User: The target is a homing endonuclease LAGLIDADG domain-containing protein from Candidatus Aenigmatarchaeota archaeon. The surface the binder covers is built from helices and strands, with greasy isoleucine, valine and tyrosine side chains set among many arginines and lysines. An 86-residue minibinder sits on it. Both the structures and the effects we discuss are model predictions, and no experiment has tested any of them.
Target sequence: MREWFYCLIETKGNFYINVGIRNNRIFVQPVFSLSMKKEDIEILKEMKKEIGIGKIVIGKNVSFIVRGIRNLEKFLEKISEKDFITSKKKDFLLWKEAVEIVRDYKHLSKEGFLRICEIRDMMNLKKKRKNYKDKKFFEKLLDKMSARFEDEEKRKKISSSLRITYNMR
Starting binder sequence: MSELDDFDIDPGATLYINLDGEVKDEFPLNAYTWKDLFKEIFKIMKKYRKKFKIKGIYKAELEFPTGDEFEVYLKGNTITLIKIKQ
This start is the first working design. In the opening round, the binder's loop residue D10 changes. Tag the D10E variant with one of: better, worse, tie.

Model: Better, by prediction, so E10 joins the working design. D10 already forms a salt bridge with the target's R155. E10 keeps that bridge and also lies against R155. Glutamate has the same charge on a longer side chain, which probably lets it cover more of the arginine. Two small contacts elsewhere, from F7 and T66, fade without cancelling the gain.

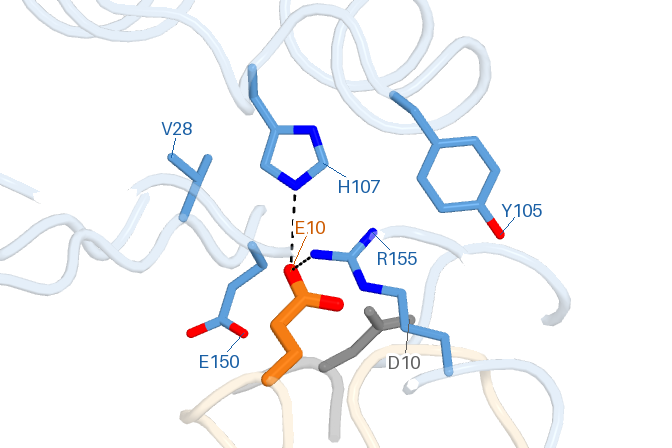
D10E, with the old side chain gray, the new one orange and the target's residues, including E150 and R155, in blue. The close-ups each come from a single predicted structure, whose polar contacts are dashed; the description keeps to bonds found in a majority of the models.

User: Next is S2N, in the binder's first helix. Compared with the working design, does it improve binding to the target?

Model: No, predicted binding is on a par, and S2 stays. The serine has no lasting contact with the target, while N2 rests against the target's Y166. One modest contact at this edge is apparently too little to matter.

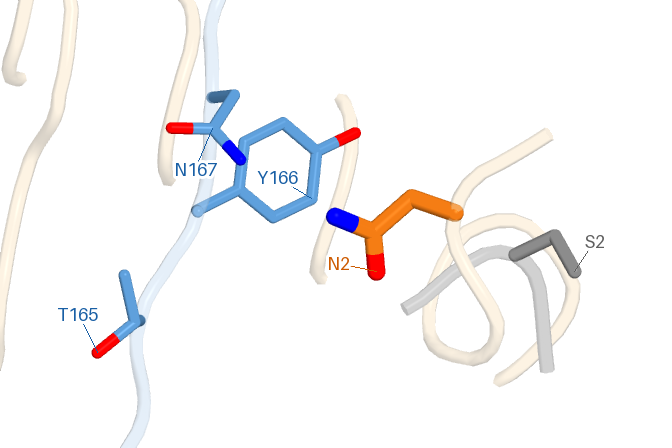
S2N, near the target's T165, Y166 and N167.

User: Now the loop residue Y32. Is Y32F a favourable change for binding the target?

Model: Neutral in the predictions, neither favourable nor harmful, so Y32 stays. The tyrosine lies against the target's R22 and R25, and its backbone hydrogen-bonds to R25. F32 keeps the ring on both arginines and adds N23, but that backbone bond is no longer seen. The ring survives without its hydroxyl, which may be why little changes.

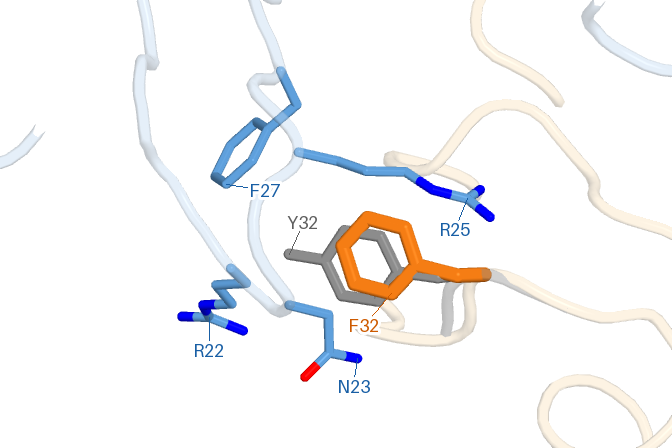
Y32F, beside the target's R22, N23, R25 and F27.

User: A double swap follows: E22A in strand 2 and N30D in a loop. How do they affect the thermodynamic favourability of binding?

Model: It goes down in the model, and neither swap is kept. E22 lies against the target's I58, and A22 is too short to do much there. N30 touches R22, and D30 adds a salt bridge to it. So a new charge pair arrives and the round still loses. The shrunken side chain at 22 may be the cause, but the two swaps were not separated.

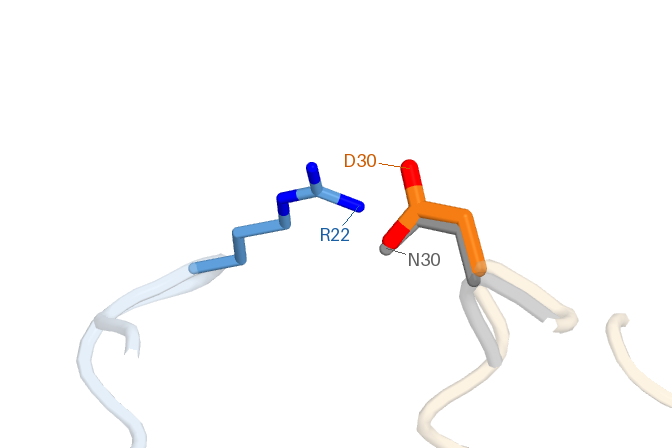
N30D, facing the target's R22.

User: Another pair: Y32Q in the loop and E69D in strand 4. Should they be avoided?

Model: No, together they are predicted to boost binding, and both are carried forward. Y32 used its ring on R22 and R25. Q32 still touches R25 and keeps the backbone bond to it, while its side chain hydrogen-bonds to the backbone of R22. D69 holds the same salt bridge to the target's K55 that E69 did. Nearby, the binder's D8 trades R25 for R148. The new polar contact at 32 is a plausible source of the gain, though the pair can't be split.

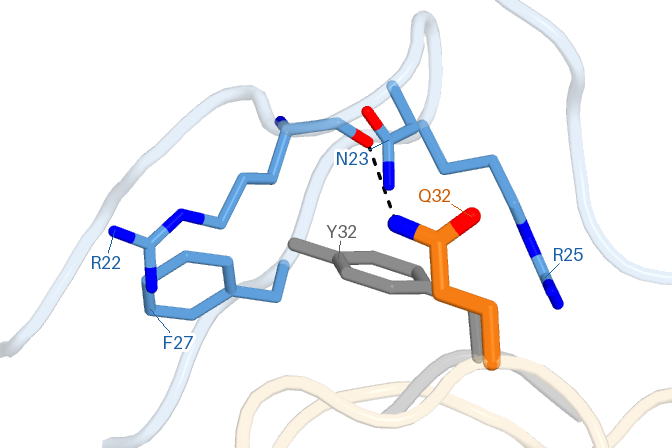
Y32Q, beside the target's R22, N23, R25 and F27.

User: The next round holds L4I, in helix 1, and F64V, in strand 3. Tag the variant: better, worse or tie.

Model: Worse, and by a large margin in the predictions; both are dropped. The model can no longer place the binder on the target with any confidence. Yet L4 only grazes the target's I164, and F64 only grazes G68, so lost contacts don't explain the size of the fall. Both swaps alter greasy side chains, so the binder's own packing may suffer, but that is a guess.

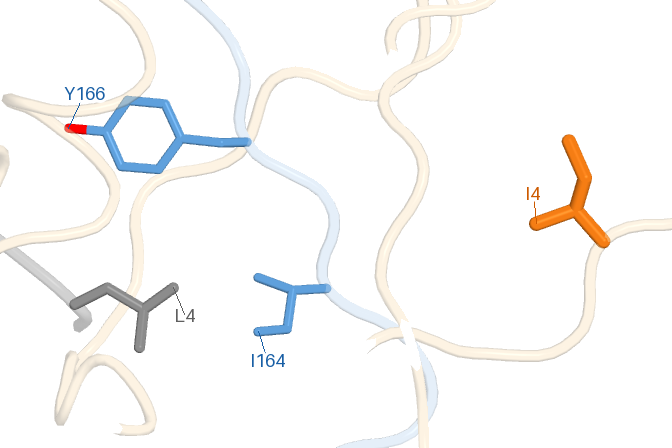
L4I, laid onto the earlier design's pose near the target's I164 and Y166.

User: Then F7E in a loop, with V23I in strand 2. Has this version improved binding over the working design?

Model: Yes, predicted binding improves, and both swaps stay. F7 has no lasting contact, whereas E7 makes a salt bridge with the target's K157. I23 keeps V23's backbone pairing with I58 and its place on V57, and reaches K55 as well. An acid near a lysine and a slightly larger greasy side chain both suit their surroundings, but the gain belongs to the pair.

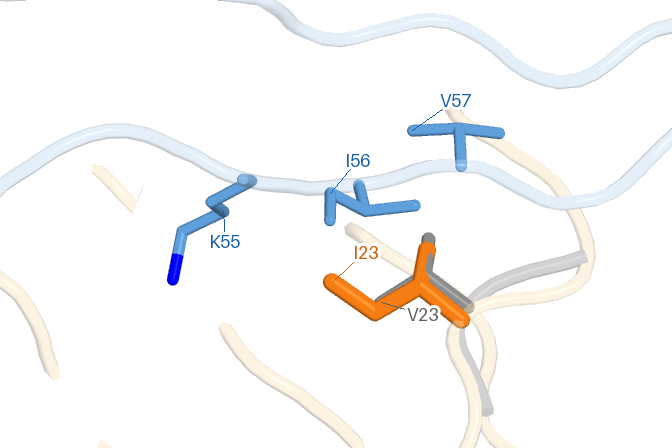
V23I, against the target's K55, I56 and V57.

User: T14A, in strand 1, comes with K24I, in strand 2. Is that a favourable change for binding?

Model: Neutral by prediction, so T14 and K24 remain. T14 skims Q29 and R67 on the target, and A14 still touches R67. K24 and I24 both merely brush V57 and I58. Y16 loses its hydrogen bond to R67 and E63 its contact there, yet the overall prediction hardly moves.

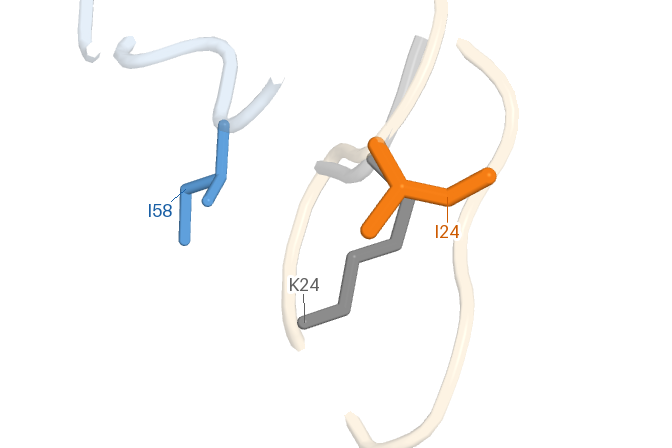
K24I, from the round with T14A, near the target's I58.

User: P28Q, also in strand 2: how does it affect the thermodynamic favourability of binding?

Model: It is essentially unaffected in the model, and P28 stays. The proline has no lasting contact; Q28 gains a hydrogen bond to the target's Q29. A single polar contact between uncharged groups may simply be worth too little here.

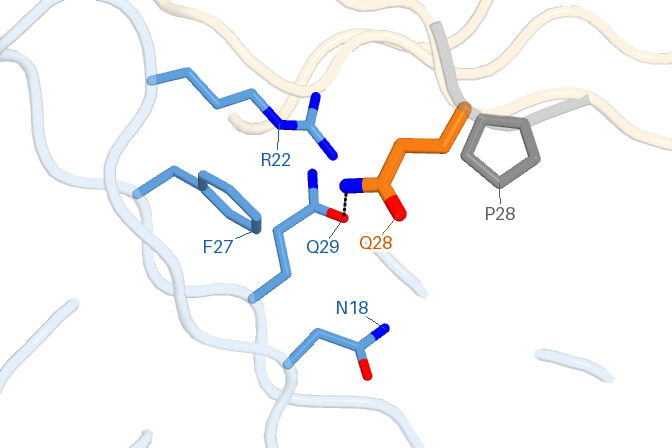
P28Q, near the target's N18, R22, F27 and Q29.

User: K24I again, this time alone. Should it be avoided?

Model: Not necessarily; it is predicted to be neutral, and K24 stays. Either side chain only brushes V57 and I58, so there is little to win or lose. With K24I neutral alone and also beside T14A, T14A probably has little effect either.

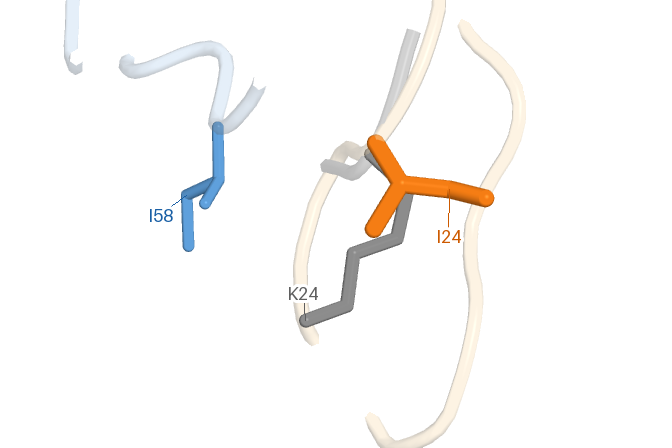
K24I on its own, near the target's I58.

User: Y16Q, in strand 1. Better, worse or tie?

Model: Worse, by a wide margin in the predictions, so Y16 stays. The tyrosine lies on the target's K55 and V57 and hydrogen-bonds to R67. Q16 keeps only a hydrogen bond to K55. I23 also loses its contact with K55, while new polar contacts from Q32 and E63 don't compensate. The likely reason is the loss of a broad aromatic ring, and this swap was made alone.

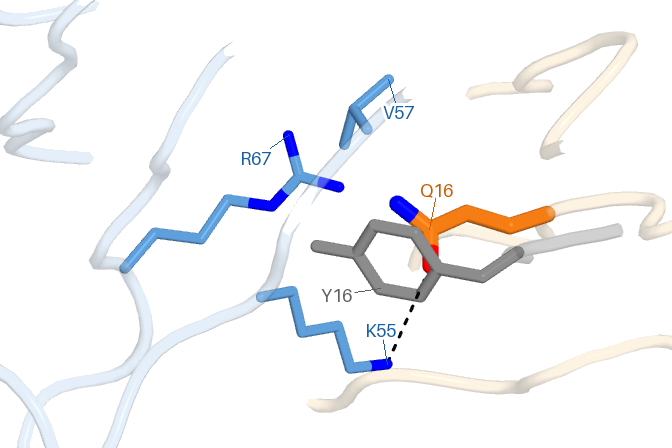
Y16Q, beside the target's K55, V57 and R67.

User: Two more together: E26F in strand 2 and F38D in helix 2. Does this version bind the target better than the working design?

Model: No, predicted binding declines, and both originals stay. E26 has a salt bridge with the target's R67; F26 gives that up to lie on V57, I65 and R67. F38 covers I164 and Y166, and D38 has no lasting contact. Nearby contacts from D5, F42 and N77 go too. Putting a charge where a greasy ring sat is a likely culprit, but E26F may share the blame.

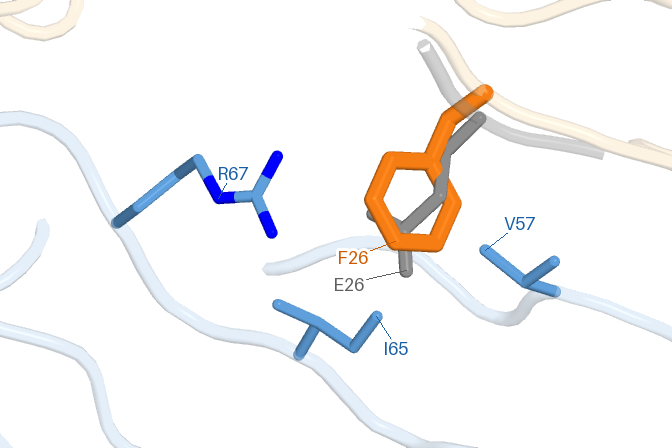
E26F, near the target's V57, I65 and R67.

User: Q32W and T66Y, both in loops. Is this a favourable change?

Model: Unfavourable in the predictions, so Q32 and T66 are retained. W32 spreads over R22, R25, I26 and F27, but Q32's side-chain bond to the backbone of R22 is gone. Y66 reaches I69, V102, Y105 and H107, yet gives up T66's backbone pairing with R70 and its contact with R155. More touching surface doesn't pay here, perhaps because polar bonds are lost, and the pair leaves the blame unassigned.

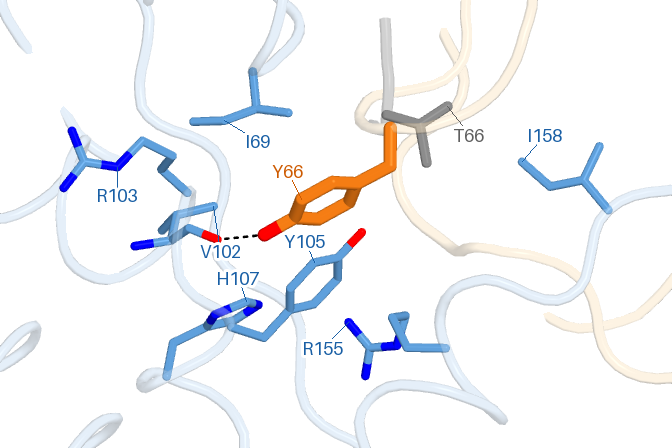
T66Y, among target residues including I69, V102, Y105 and H107.

User: F70Y, in strand 4: what happens to the favourability of binding?

Model: It stays about level in the model, and F70 is kept. F70 just brushes the target's I158 and S161. Y70 hydrogen-bonds to the backbone of S159, while D68 loses its contacts with I158 and S159. Those changes may offset each other.

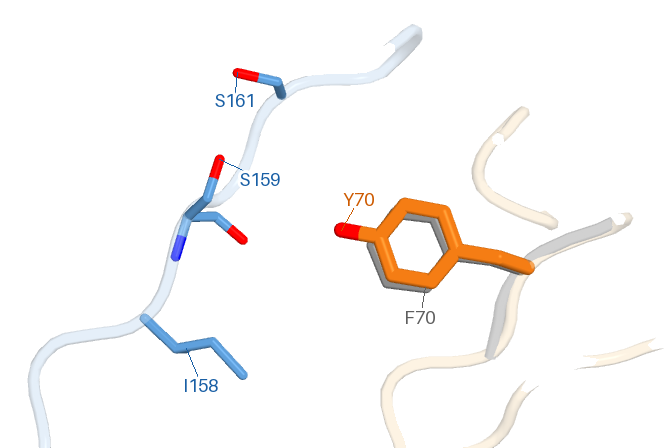
F70Y, near the target's I158, S159 and S161.

User: D69Y, in the same strand. Should it be avoided?

Model: Yes, predicted binding drops, and D69 stays. D69 has a salt bridge with the target's K55. Y69 still lies on that lysine but carries no charge to pair with it, and E61's bridge to K55 disappears as well. The lost charge pairing is the probable reason, with no second swap to confuse matters.

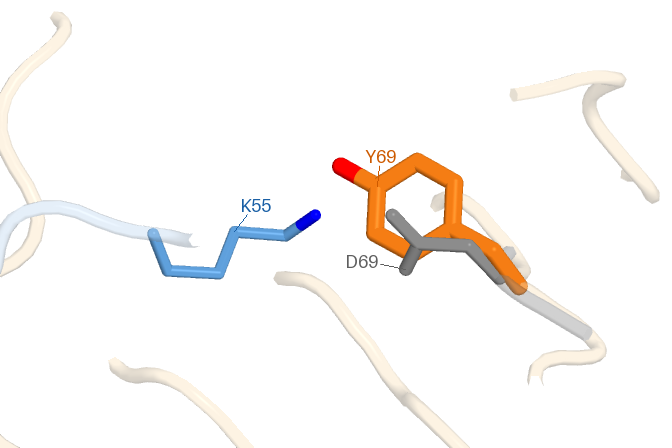
D69Y, facing the target's K55.

User: T66N, back in the loop. Tag it: better, worse or tie.

Model: Tie, by prediction, and T66 stays. N66 preserves the backbone pairing with the target's R70 but loses contact with R155. That pairing probably matters more than which small polar side chain sits here.

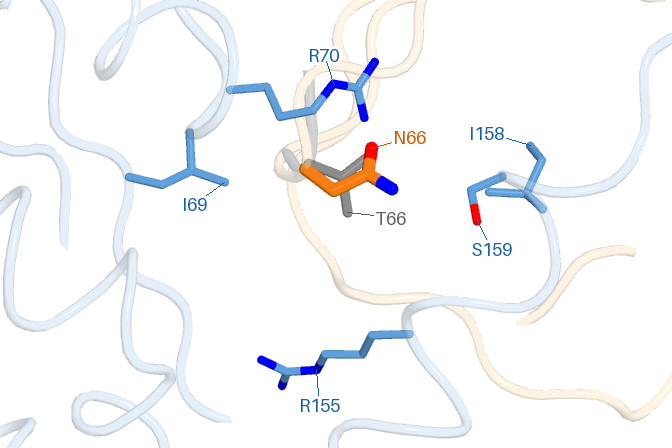
T66N, near the target's I69, R70, R155, I158 and S159.

User: E7V, in a loop, together with G67I, in strand 4. Has binding improved?

Model: No, predicted binding declines sharply, and both are rejected. E7's salt bridge with the target's K157 vanishes, and V7 finds nothing lasting in its place. G67 skims G68 through N71, but I67 has no lasting contact. The whole binder shifts, costing Y16 its contact with V57 and E22 its contact with I58. Losing the charge or adding bulk at a glycine could be responsible; this round can't say which.

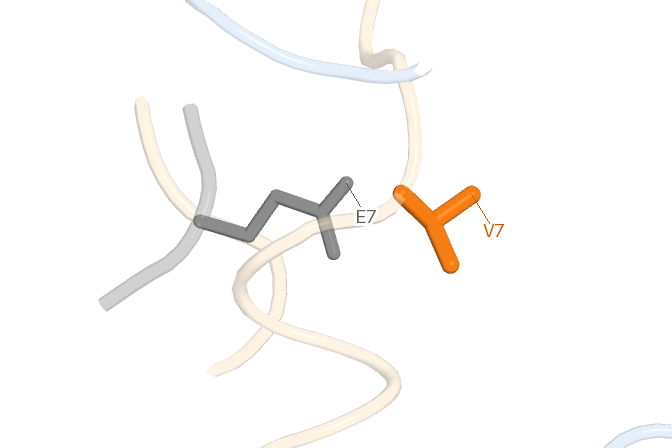
E7V, with the old binder laid onto the new pose and no target residue close enough to be drawn.

User: Q32I, in the loop, and E61M, in strand 3. Is that favourable for binding the target?

Model: Unfavourable, according to the model, so Q32 and E61 remain. I32 still touches N23 and R25 but loses both of Q32's hydrogen bonds, to R22 and R25. M61 lies on K55 without E61's salt bridge, though E63 picks up a bridge to that lysine. Swapping polar and charged groups for greasy ones probably hurts here, with the shares unknown.

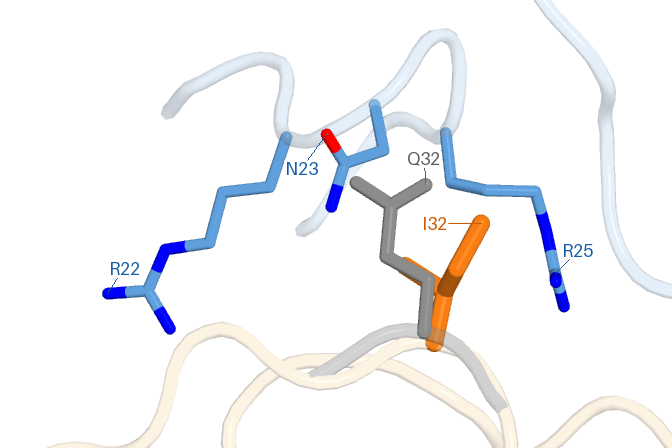
Q32I, beside the target's R22, N23 and R25.

User: Which design stands best after all this?

Model: The working design carrying D10E, Y32Q, E69D, F7E and V23I. It is predicted to bind far better than the start, in a confidently modelled pose.
Final binder sequence: MSELDDEDIEPGATLYINLDGEIKDEFPLNAQTWKDLFKEIFKIMKKYRKKFKIKGIYKAELEFPTGDDFEVYLKGNTITLIKIKQ

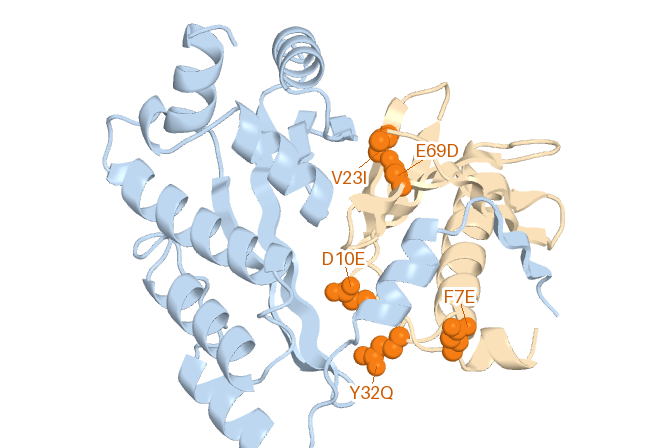
The whole final complex, target pale blue and binder pale orange, with the side chains that differ from the start as orange spheres.

User: So what does this target want from a binder?

Model: The predictions favor acids facing its basic residues: E10 for R155, D69 for K55 and, less certainly, E7 for K157. Swapping to E10 helps alone, and losing the acid at 69 hurts alone. E7 arrives with V23I and is lost with G67I, so its share is unproven. E26 and E61, facing R67 and K55, also look worth keeping, though each was tested only in a pair.

They also favor an aromatic ring at 16, over K55 and V57 and bonded to R67; its loss is costly by itself. A greasy side chain suits 23, against V57, and F38 seems to belong on I164 and Y166, both with the doubt that paired swaps leave. At 32, glutamine's polar bonds to R22 and R25 look better than tryptophan or isoleucine, again judged only from pairs.

Positions 2, 24, 28 and 70 tolerate the single swaps tried, as does 66 with asparagine. What to avoid is trading a paired charge for grease, removing the ring at 16, or counting on extra contact alone to help. Changes at L4 and F64, or at G67, call for caution, since they appear in rounds that fall far.